Interviewer: How does a binder cover a patch where greasy side chains and exposed backbone lie among charged groups that are costly to pull out of water? That is the problem at this site on cysteine dioxygenase from Actinomycetota.

The target sequence is MGTTQIRTVTELTDLVDGVRAAVAAHVDWPATARLVAEHLRRHLPSPDVLTAEQRLGSPDGYRSHTLYVEPDGSFSVIAVVWRPGQITRIHDHLTWCVFGVIQGVEHEELYDADLNLVGRNDNHAGDVSGFAPPGDIHRVHNTAGTTAISIHIYGTDVTRIGSSVRRYYN

The starting minibinder, 65 residues long, is MSSEYESDEPLTPSQRNYMEQIAYMLREDFPETYALFRRYFDQGDARKARQLLDKLLDLHAEQNR

Computed backbone of the complex, before any changes:
Amino acid sequence: MGTTQIRTVTELTDLVDGVRAAVAAHVDWPATARLVAEHLRRHLPSPDVLTAEQRLGSPDGYRSHTLYVEPDGSFSVIAVVWRPGQITRIHDHLTWCVFGVIQGVEHEELYDADLNLVGRNDNHAGDVSGFAPPGDIHRVHNTAGTTAISIHIYGTDVTRIGSSVRRYYN
Amino acid sequence: MSSEYESDEPLTPSQRNYMEQIAYMLREDFPETYALFRRYFDQGDARKARQLLDKLLDLHAEQNR
């Protein structure tokens, strides 16, 4: 195991330990998301958590890769790879969510309950944000010319249900 | 030990918190299944509560296919 791989495994372990502690604090979801975001900022994995092949993404749409699932299902950690132009549907979430961009840029559109666009964010490598329902309707779009990669942490086992989505709006 | 979904082990505080919160988010879409989940969850029946949460999640996943 090379020096880069050793550091990457340590950072993921430290991230998971921090998320576990945040979940075990049993505070409300907005506070949980804030605590988890703090840990993600401190332990943001490098793109080397993915293989070179995984980092290429897919022409068929953005791709998710599971990095960790807490045994009791209370949270999971995934990486998402977005080729230029790839975009989600407008959706909200079942639980709290935190994400951090580790490569490229991810454009985020924020919507109110009537589906009016109420905000936009460009999330660059190193940026971390968190949110929780209600009021978490958004769409993610790689509007840049390069592949983007982000780490996502959800308060559920996304491998069980396929995604963190509560509802699609489009 | 049995799989997590078939266990009779008492729910941990973190499991209880997670299960209650996720099930609540699905109550409007699946009110009858939620009511059964709630009943077993409040009774401390860990096995049935896990089974009903699993059913809620399956129904949700099917709805979003």

What kind of evidence is there?

Designer: Structures and outcomes alike are computed rather than measured, with each binding change reflecting how a structure prediction model rates that variant's interface. Each design is made from the current lead and compared with it.

Interviewer: What does E4L do in the binder's opening loop?

Designer: It is predicted to be neutral. E4 rests against the target's D72, while leucine leans on neighboring P71. One peripheral contact apparently substitutes for another, and the starting design remains the current lead.

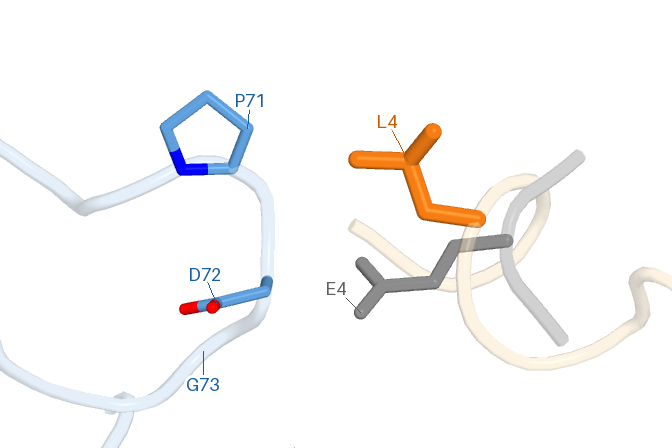
E4L is shown near target residues P71, D72 and G73, with the old side chain gray, the new one orange and the target's residues blue. Only one of the repeated predictions is pictured each time, with dashes for its possible hydrogen bonds; a bond that most other predictions lack is treated as absent in the text.

Interviewer: And P13L, in helix 1?

Designer: Predicted binding is about the same, so proline stays. P13 only grazes the target's H26. Leucine makes fuller contact, but the binder's N17 loses its own contact with H26, which may cancel any gain.

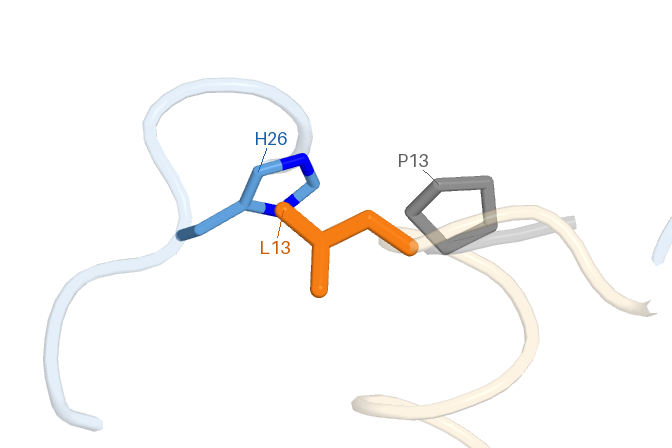
P13L is shown beside the target's H26.

Interviewer: What about S14E, next door?

Designer: That mutation is expected to reduce affinity. S14 hydrogen-bonds to the target's H26, whereas glutamate cannot be placed reliably. A long, charged side chain may fit poorly here, but there are no dependable contacts to confirm that.

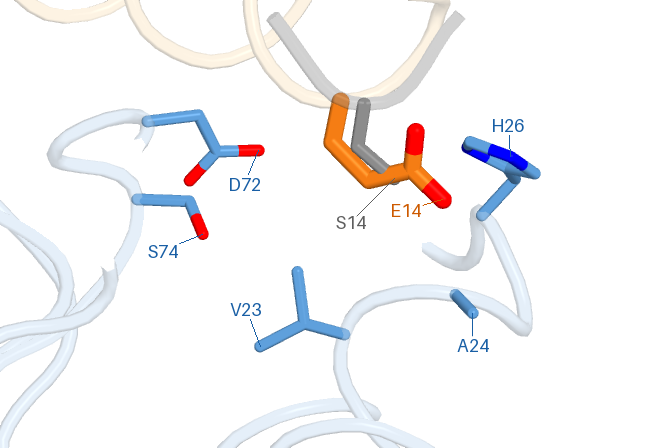
S14E is shown with target residues A24, H26 and D72.

Interviewer: How does L57F fare in helix 3?

Designer: It is predicted to boost binding and becomes the current lead. Leucine touches the target's I161, while phenylalanine spans both I161 and R160, plausibly because a broad ring can also cover arginine's hydrocarbon stem. Elsewhere, the binder's Y18 trades contact with target G155 for a hydrogen bond to the G73 backbone.

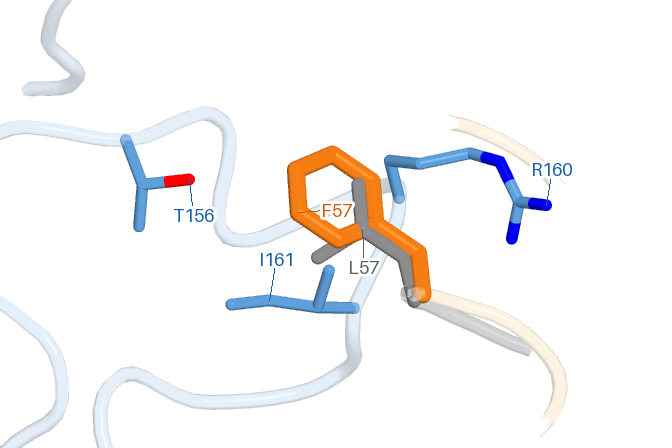
L57F is shown with target residues T156, R160 and I161.

Interviewer: Back in helix 1, what follows from Y18L?

Designer: A large loss of affinity is expected. Tyrosine lies against the target's G73, S74 and T156, hydrogen-bonding to T156 and the G73 backbone. Leucine keeps only the S74 contact, and the binder's Q15 and N17 lose their contacts too. These target loops seem to need a ring with a polar tip.

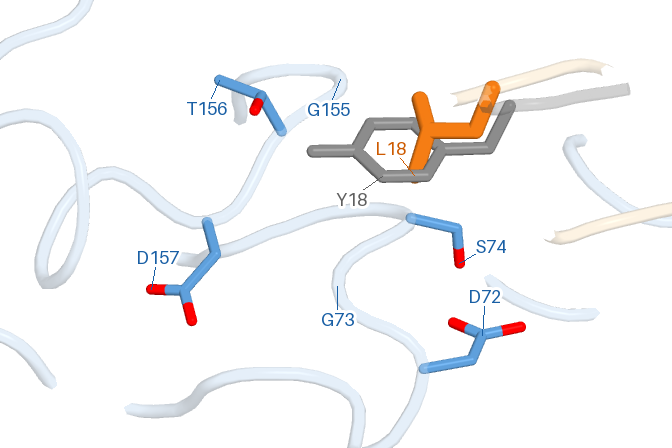
Y18L is shown among target residues G73, S74 and T156.

Interviewer: And M25L, further along that helix?

Designer: It is predicted to be deleterious. Methionine touches the target's W29, L94 and P133, but the shorter, branched leucine misses P133. New hydrogen bonds form to target D72, while the binder's Y18 loses those to G73 and T156. Methionine's reach may help seat the whole helix.

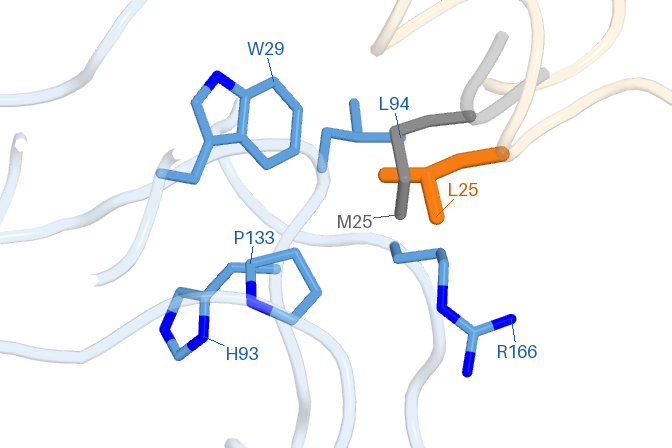
M25L is shown with target residues W29, L94 and P133.

Interviewer: What happens with S14L+D54A?

Designer: The pair is predicted to be beneficial, and both enter the current lead. Position 14 exchanges its hydrogen bond to target H26 for nonpolar contact with A24. In helix 3, position 54 gives up a salt bridge and a backbone hydrogen bond to target R160, which alanine merely brushes. The binder's Y5 gains a hydrogen bond to target D157, and its H60 gains one to the S163 backbone. Neither mutation can be credited separately.

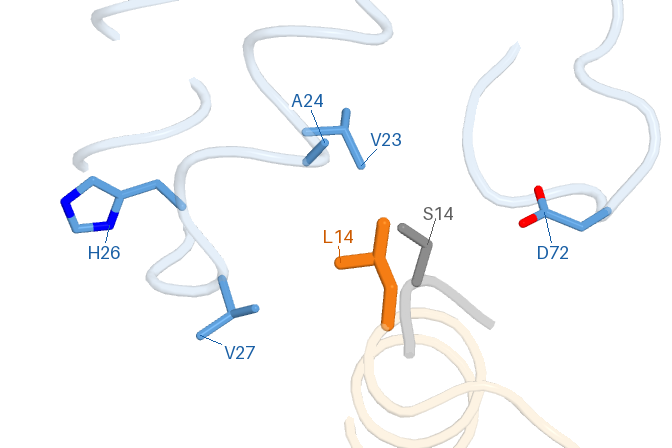
S14L is shown near target residues V23, A24 and H26.

Interviewer: What does H60Y do in helix 3?

Designer: It is predicted to diminish binding. Histidine sits against the target's L94 and I161 and hydrogen-bonds to the backbone at S163 and V165. Tyrosine keeps most of this but loses the S163 bond, and the binder's L26 leaves L94. The larger ring may crowd its neighbors.

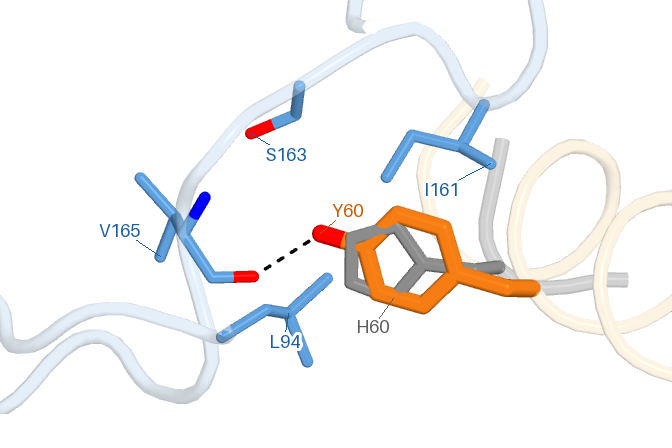
H60Y is shown with target residues L94, I161, S163 and V165.

Interviewer: How about I22L, in helix 1?

Designer: Affinity is expected to fall sharply. Isoleucine contacts the target's L94, T95 and T156. Leucine retains only T156, and the binder's Y18 loses its hydrogen bond to that residue. The isomers are similarly greasy, so the position of the branch probably matters.

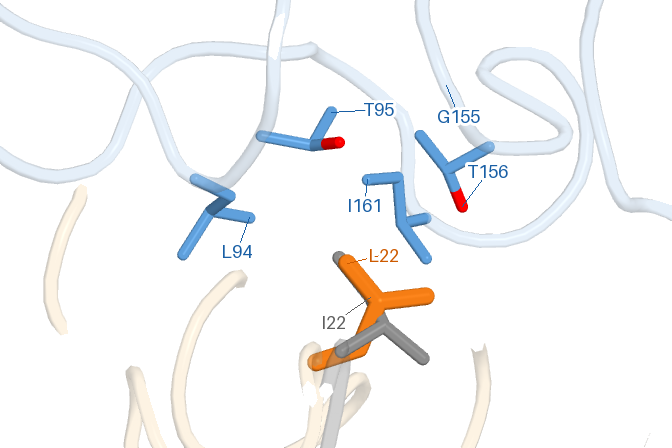
I22L is shown with target residues L94, T95 and T156.

Interviewer: And I22R?

Designer: This design is predicted to be strongly deleterious. Arginine's placement is uncertain, so no new contacts can be described. Taken with leucine, it suggests that the surface around target L94 and T95 favors isoleucine's particular nonpolar shape.

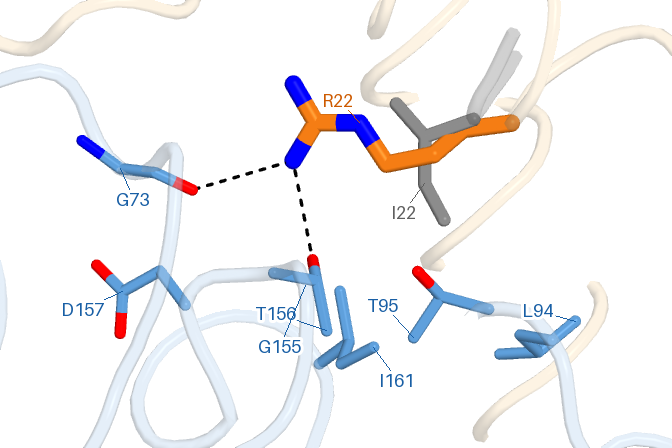
I22R is shown near target residues L94, T95, T156 and D157.

Interviewer: What does Y18Q do?

Designer: It is predicted to diminish binding greatly. Like leucine, glutamine keeps only the contact with target S74. Although its amide can form hydrogen bonds, it reproduces none of tyrosine's to G73 or T156. Polarity without the ring's reach and rigidity seems insufficient.

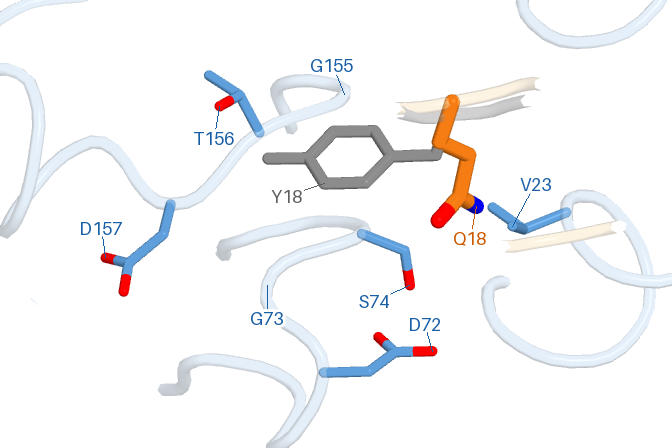
Y18Q is shown among target residues G73, S74 and T156.

Interviewer: What about F57L, restoring the starting residue?

Designer: In this background it is expected to reduce affinity substantially. Leucine holds the target's I161 but loses R160, and the binder's Y18 loses its bond to the G73 backbone. This mirrors L57F and supports a role for the ring.

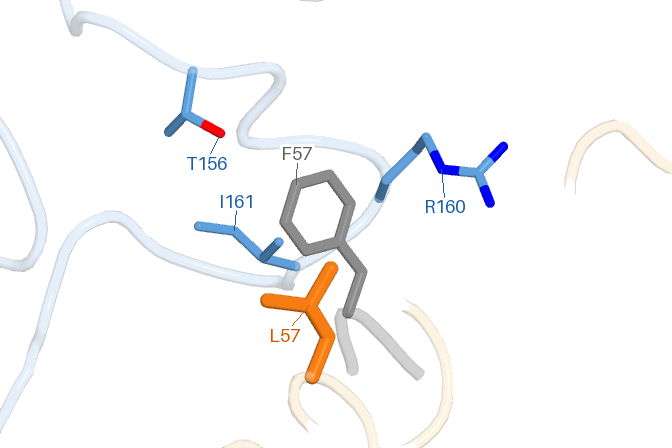
F57L is shown beside target residues R160 and I161.

Interviewer: And D29L, in helix 1?

Designer: The predicted effect is deleterious. Aspartate forms a salt bridge with the target's R167, while leucine finds no lasting partner. A charge pair is apparently lost with no nonpolar contact in return.

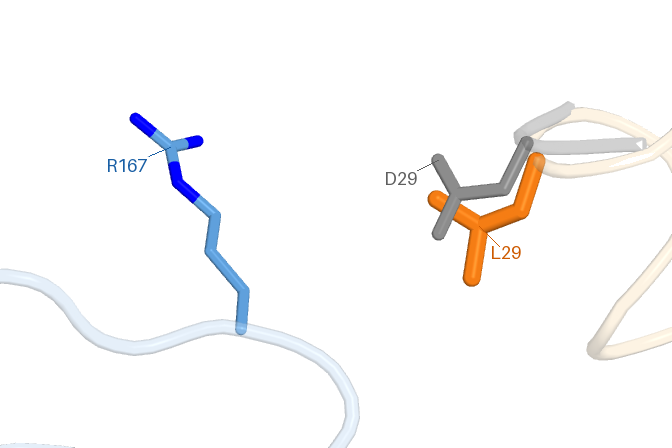
D29L is shown with the target's R167.

Interviewer: How does A61K fare in helix 3?

Designer: It is expected to enhance affinity and joins the current lead. Alanine meets target I161 through a hydrogen bond between backbones, whereas lysine lies along I161 and G162. No salt bridge appears, so its long hydrocarbon stem may supply the benefit, even though the binder's H60 loses its bond to S163.

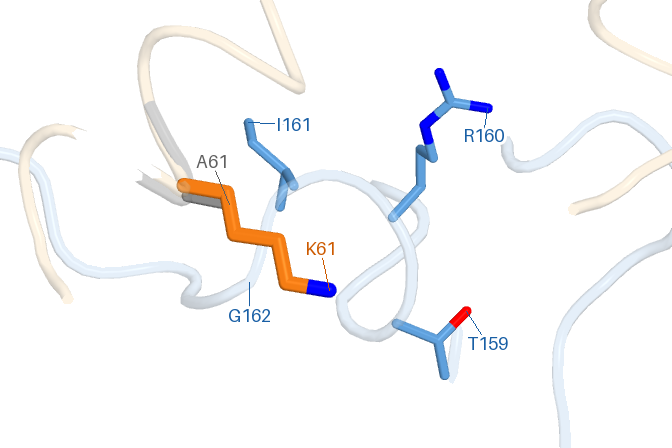
A61K is shown with target residues R160, I161 and G162.

Interviewer: What comes of E28Y, in helix 1?

Designer: It is predicted to be neutral, and glutamate stays. Neither side chain engages the target consistently here, which probably explains why such different chemistry changes so little.

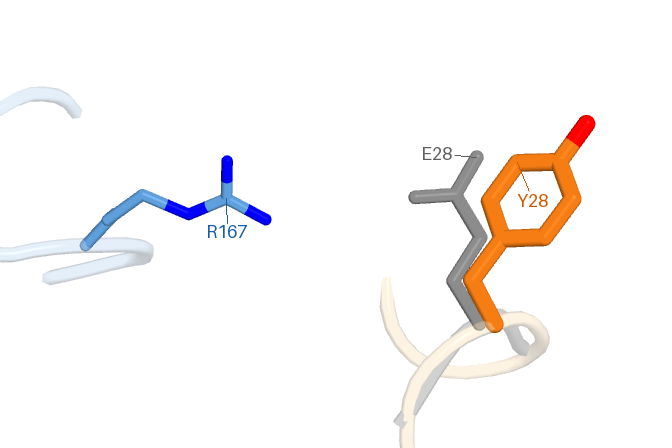
E28Y is shown with the target's R167.

Interviewer: And M25W?

Designer: Predicted binding drops steeply. Tryptophan keeps methionine's contacts with target W29, L94 and P133 and adds P134 and R166. Farther off, however, the binder's Y5 loses its bond to D157, and its L14 shifts from A24 to V23. The local contacts don't explain the drop, though the bulky ring may displace the helix.

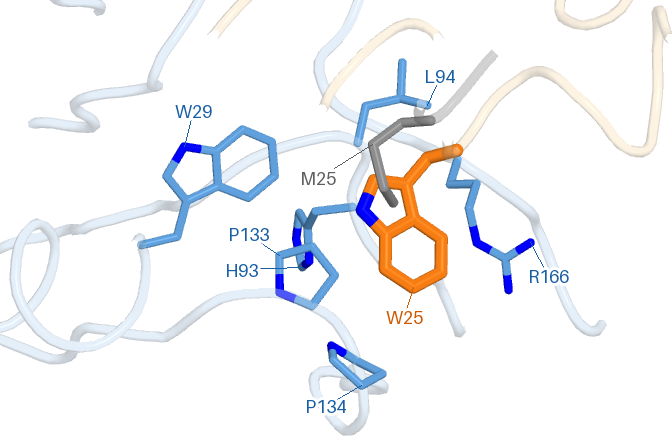
M25W is shown among target residues W29, L94, P133, P134 and R166.

Interviewer: What does Y5I do in the opening loop?

Designer: It is expected to reduce affinity. Both side chains touch the target's R160, but isoleucine cannot replace tyrosine's hydrogen bond to D157, a likely cause. The binder's Q15 also loses contact with target D72.

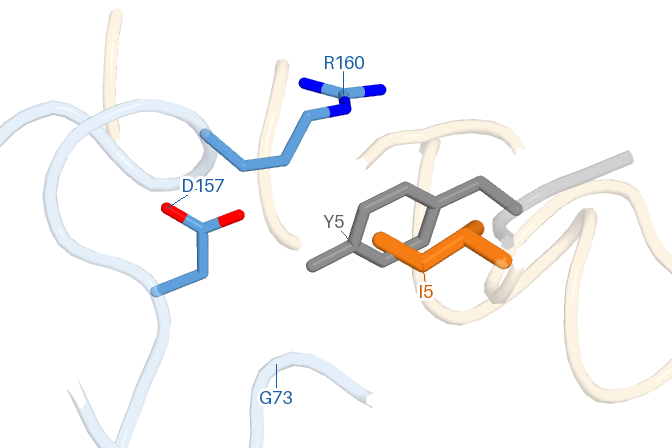
Y5I is shown near target residues D157 and R160.

Interviewer: How about F57Y?

Designer: That mutation is predicted to diminish binding. Either ring contacts the target's R160 and I161, but with tyrosine the binder's L14 leaves A24 and H26, and its Y18 loses the bond to T156. Accommodating the hydroxyl may shift the binder.

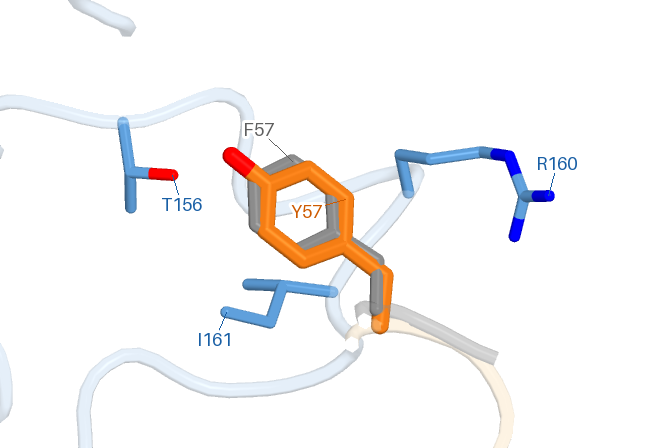
F57Y is shown with target residues T156, R160 and I161.

Interviewer: And L14T?

Designer: It is predicted to be beneficial and becomes the current lead. Leucine rests on target A24 and H26, while threonine hydrogen-bonds to H26, as serine does in the starting design. A small hydroxyl side chain seems to suit that histidine. The binder's N64 also gains hydrogen bonds to the backbone of target V165 and R166, although its I22 loses contact with T156.

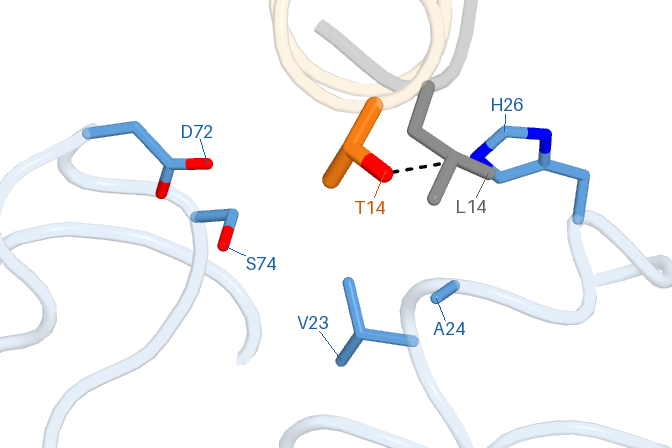
L14T is shown near target residues A24, H26 and D72.

Interviewer: Which design ranks highest overall?

Designer: That one, with far stronger predicted binding than the start and a confidently modelled interface. Relative to the start it carries S14T+D54A+L57F+A61K.

Its sequence is MSSEYESDEPLTPTQRNYMEQIAYMLREDFPETYALFRRYFDQGDARKARQLLAKLFDLHKEQNR

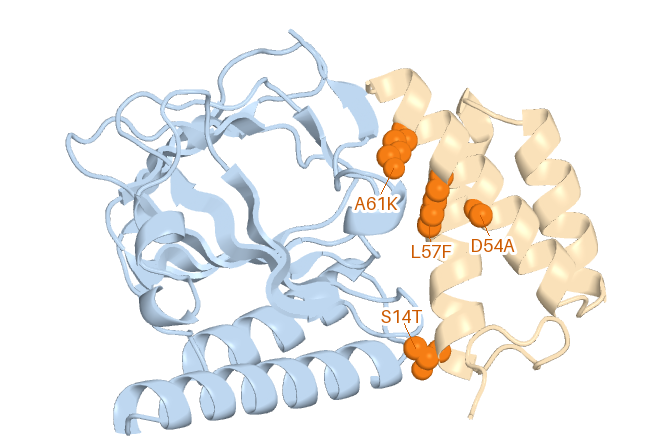
The whole final complex is shown with the target pale blue, the binder pale orange and the side chains that differ from the start as orange spheres.

Interviewer: So what does this target want from a binder?

Designer: In helix 1, the predictions favor closely matched shapes: tyrosine at 18 to bond with target G73 and T156, isoleucine at 22 against L94 and T95, and flexible methionine at 25 across W29, L94 and P133. Threonine at 14 supplies a hydrogen bond to H26.

In helix 3, they favor phenylalanine at 57 over target R160 and I161, histidine at 60 bonding to the V165 backbone, and lysine at 61 along I161 and G162. They also favor keeping the binder's Y5 and D29, although neither is among the final model's main contacts.

They argue against glutamate at 14, leucine or glutamine at 18, leucine or arginine at 22, leucine or tryptophan at 25, leucine or tyrosine at 57, and tyrosine at 60. At the center of this interface, neither similar chemistry nor extra contact is enough to preserve predicted affinity.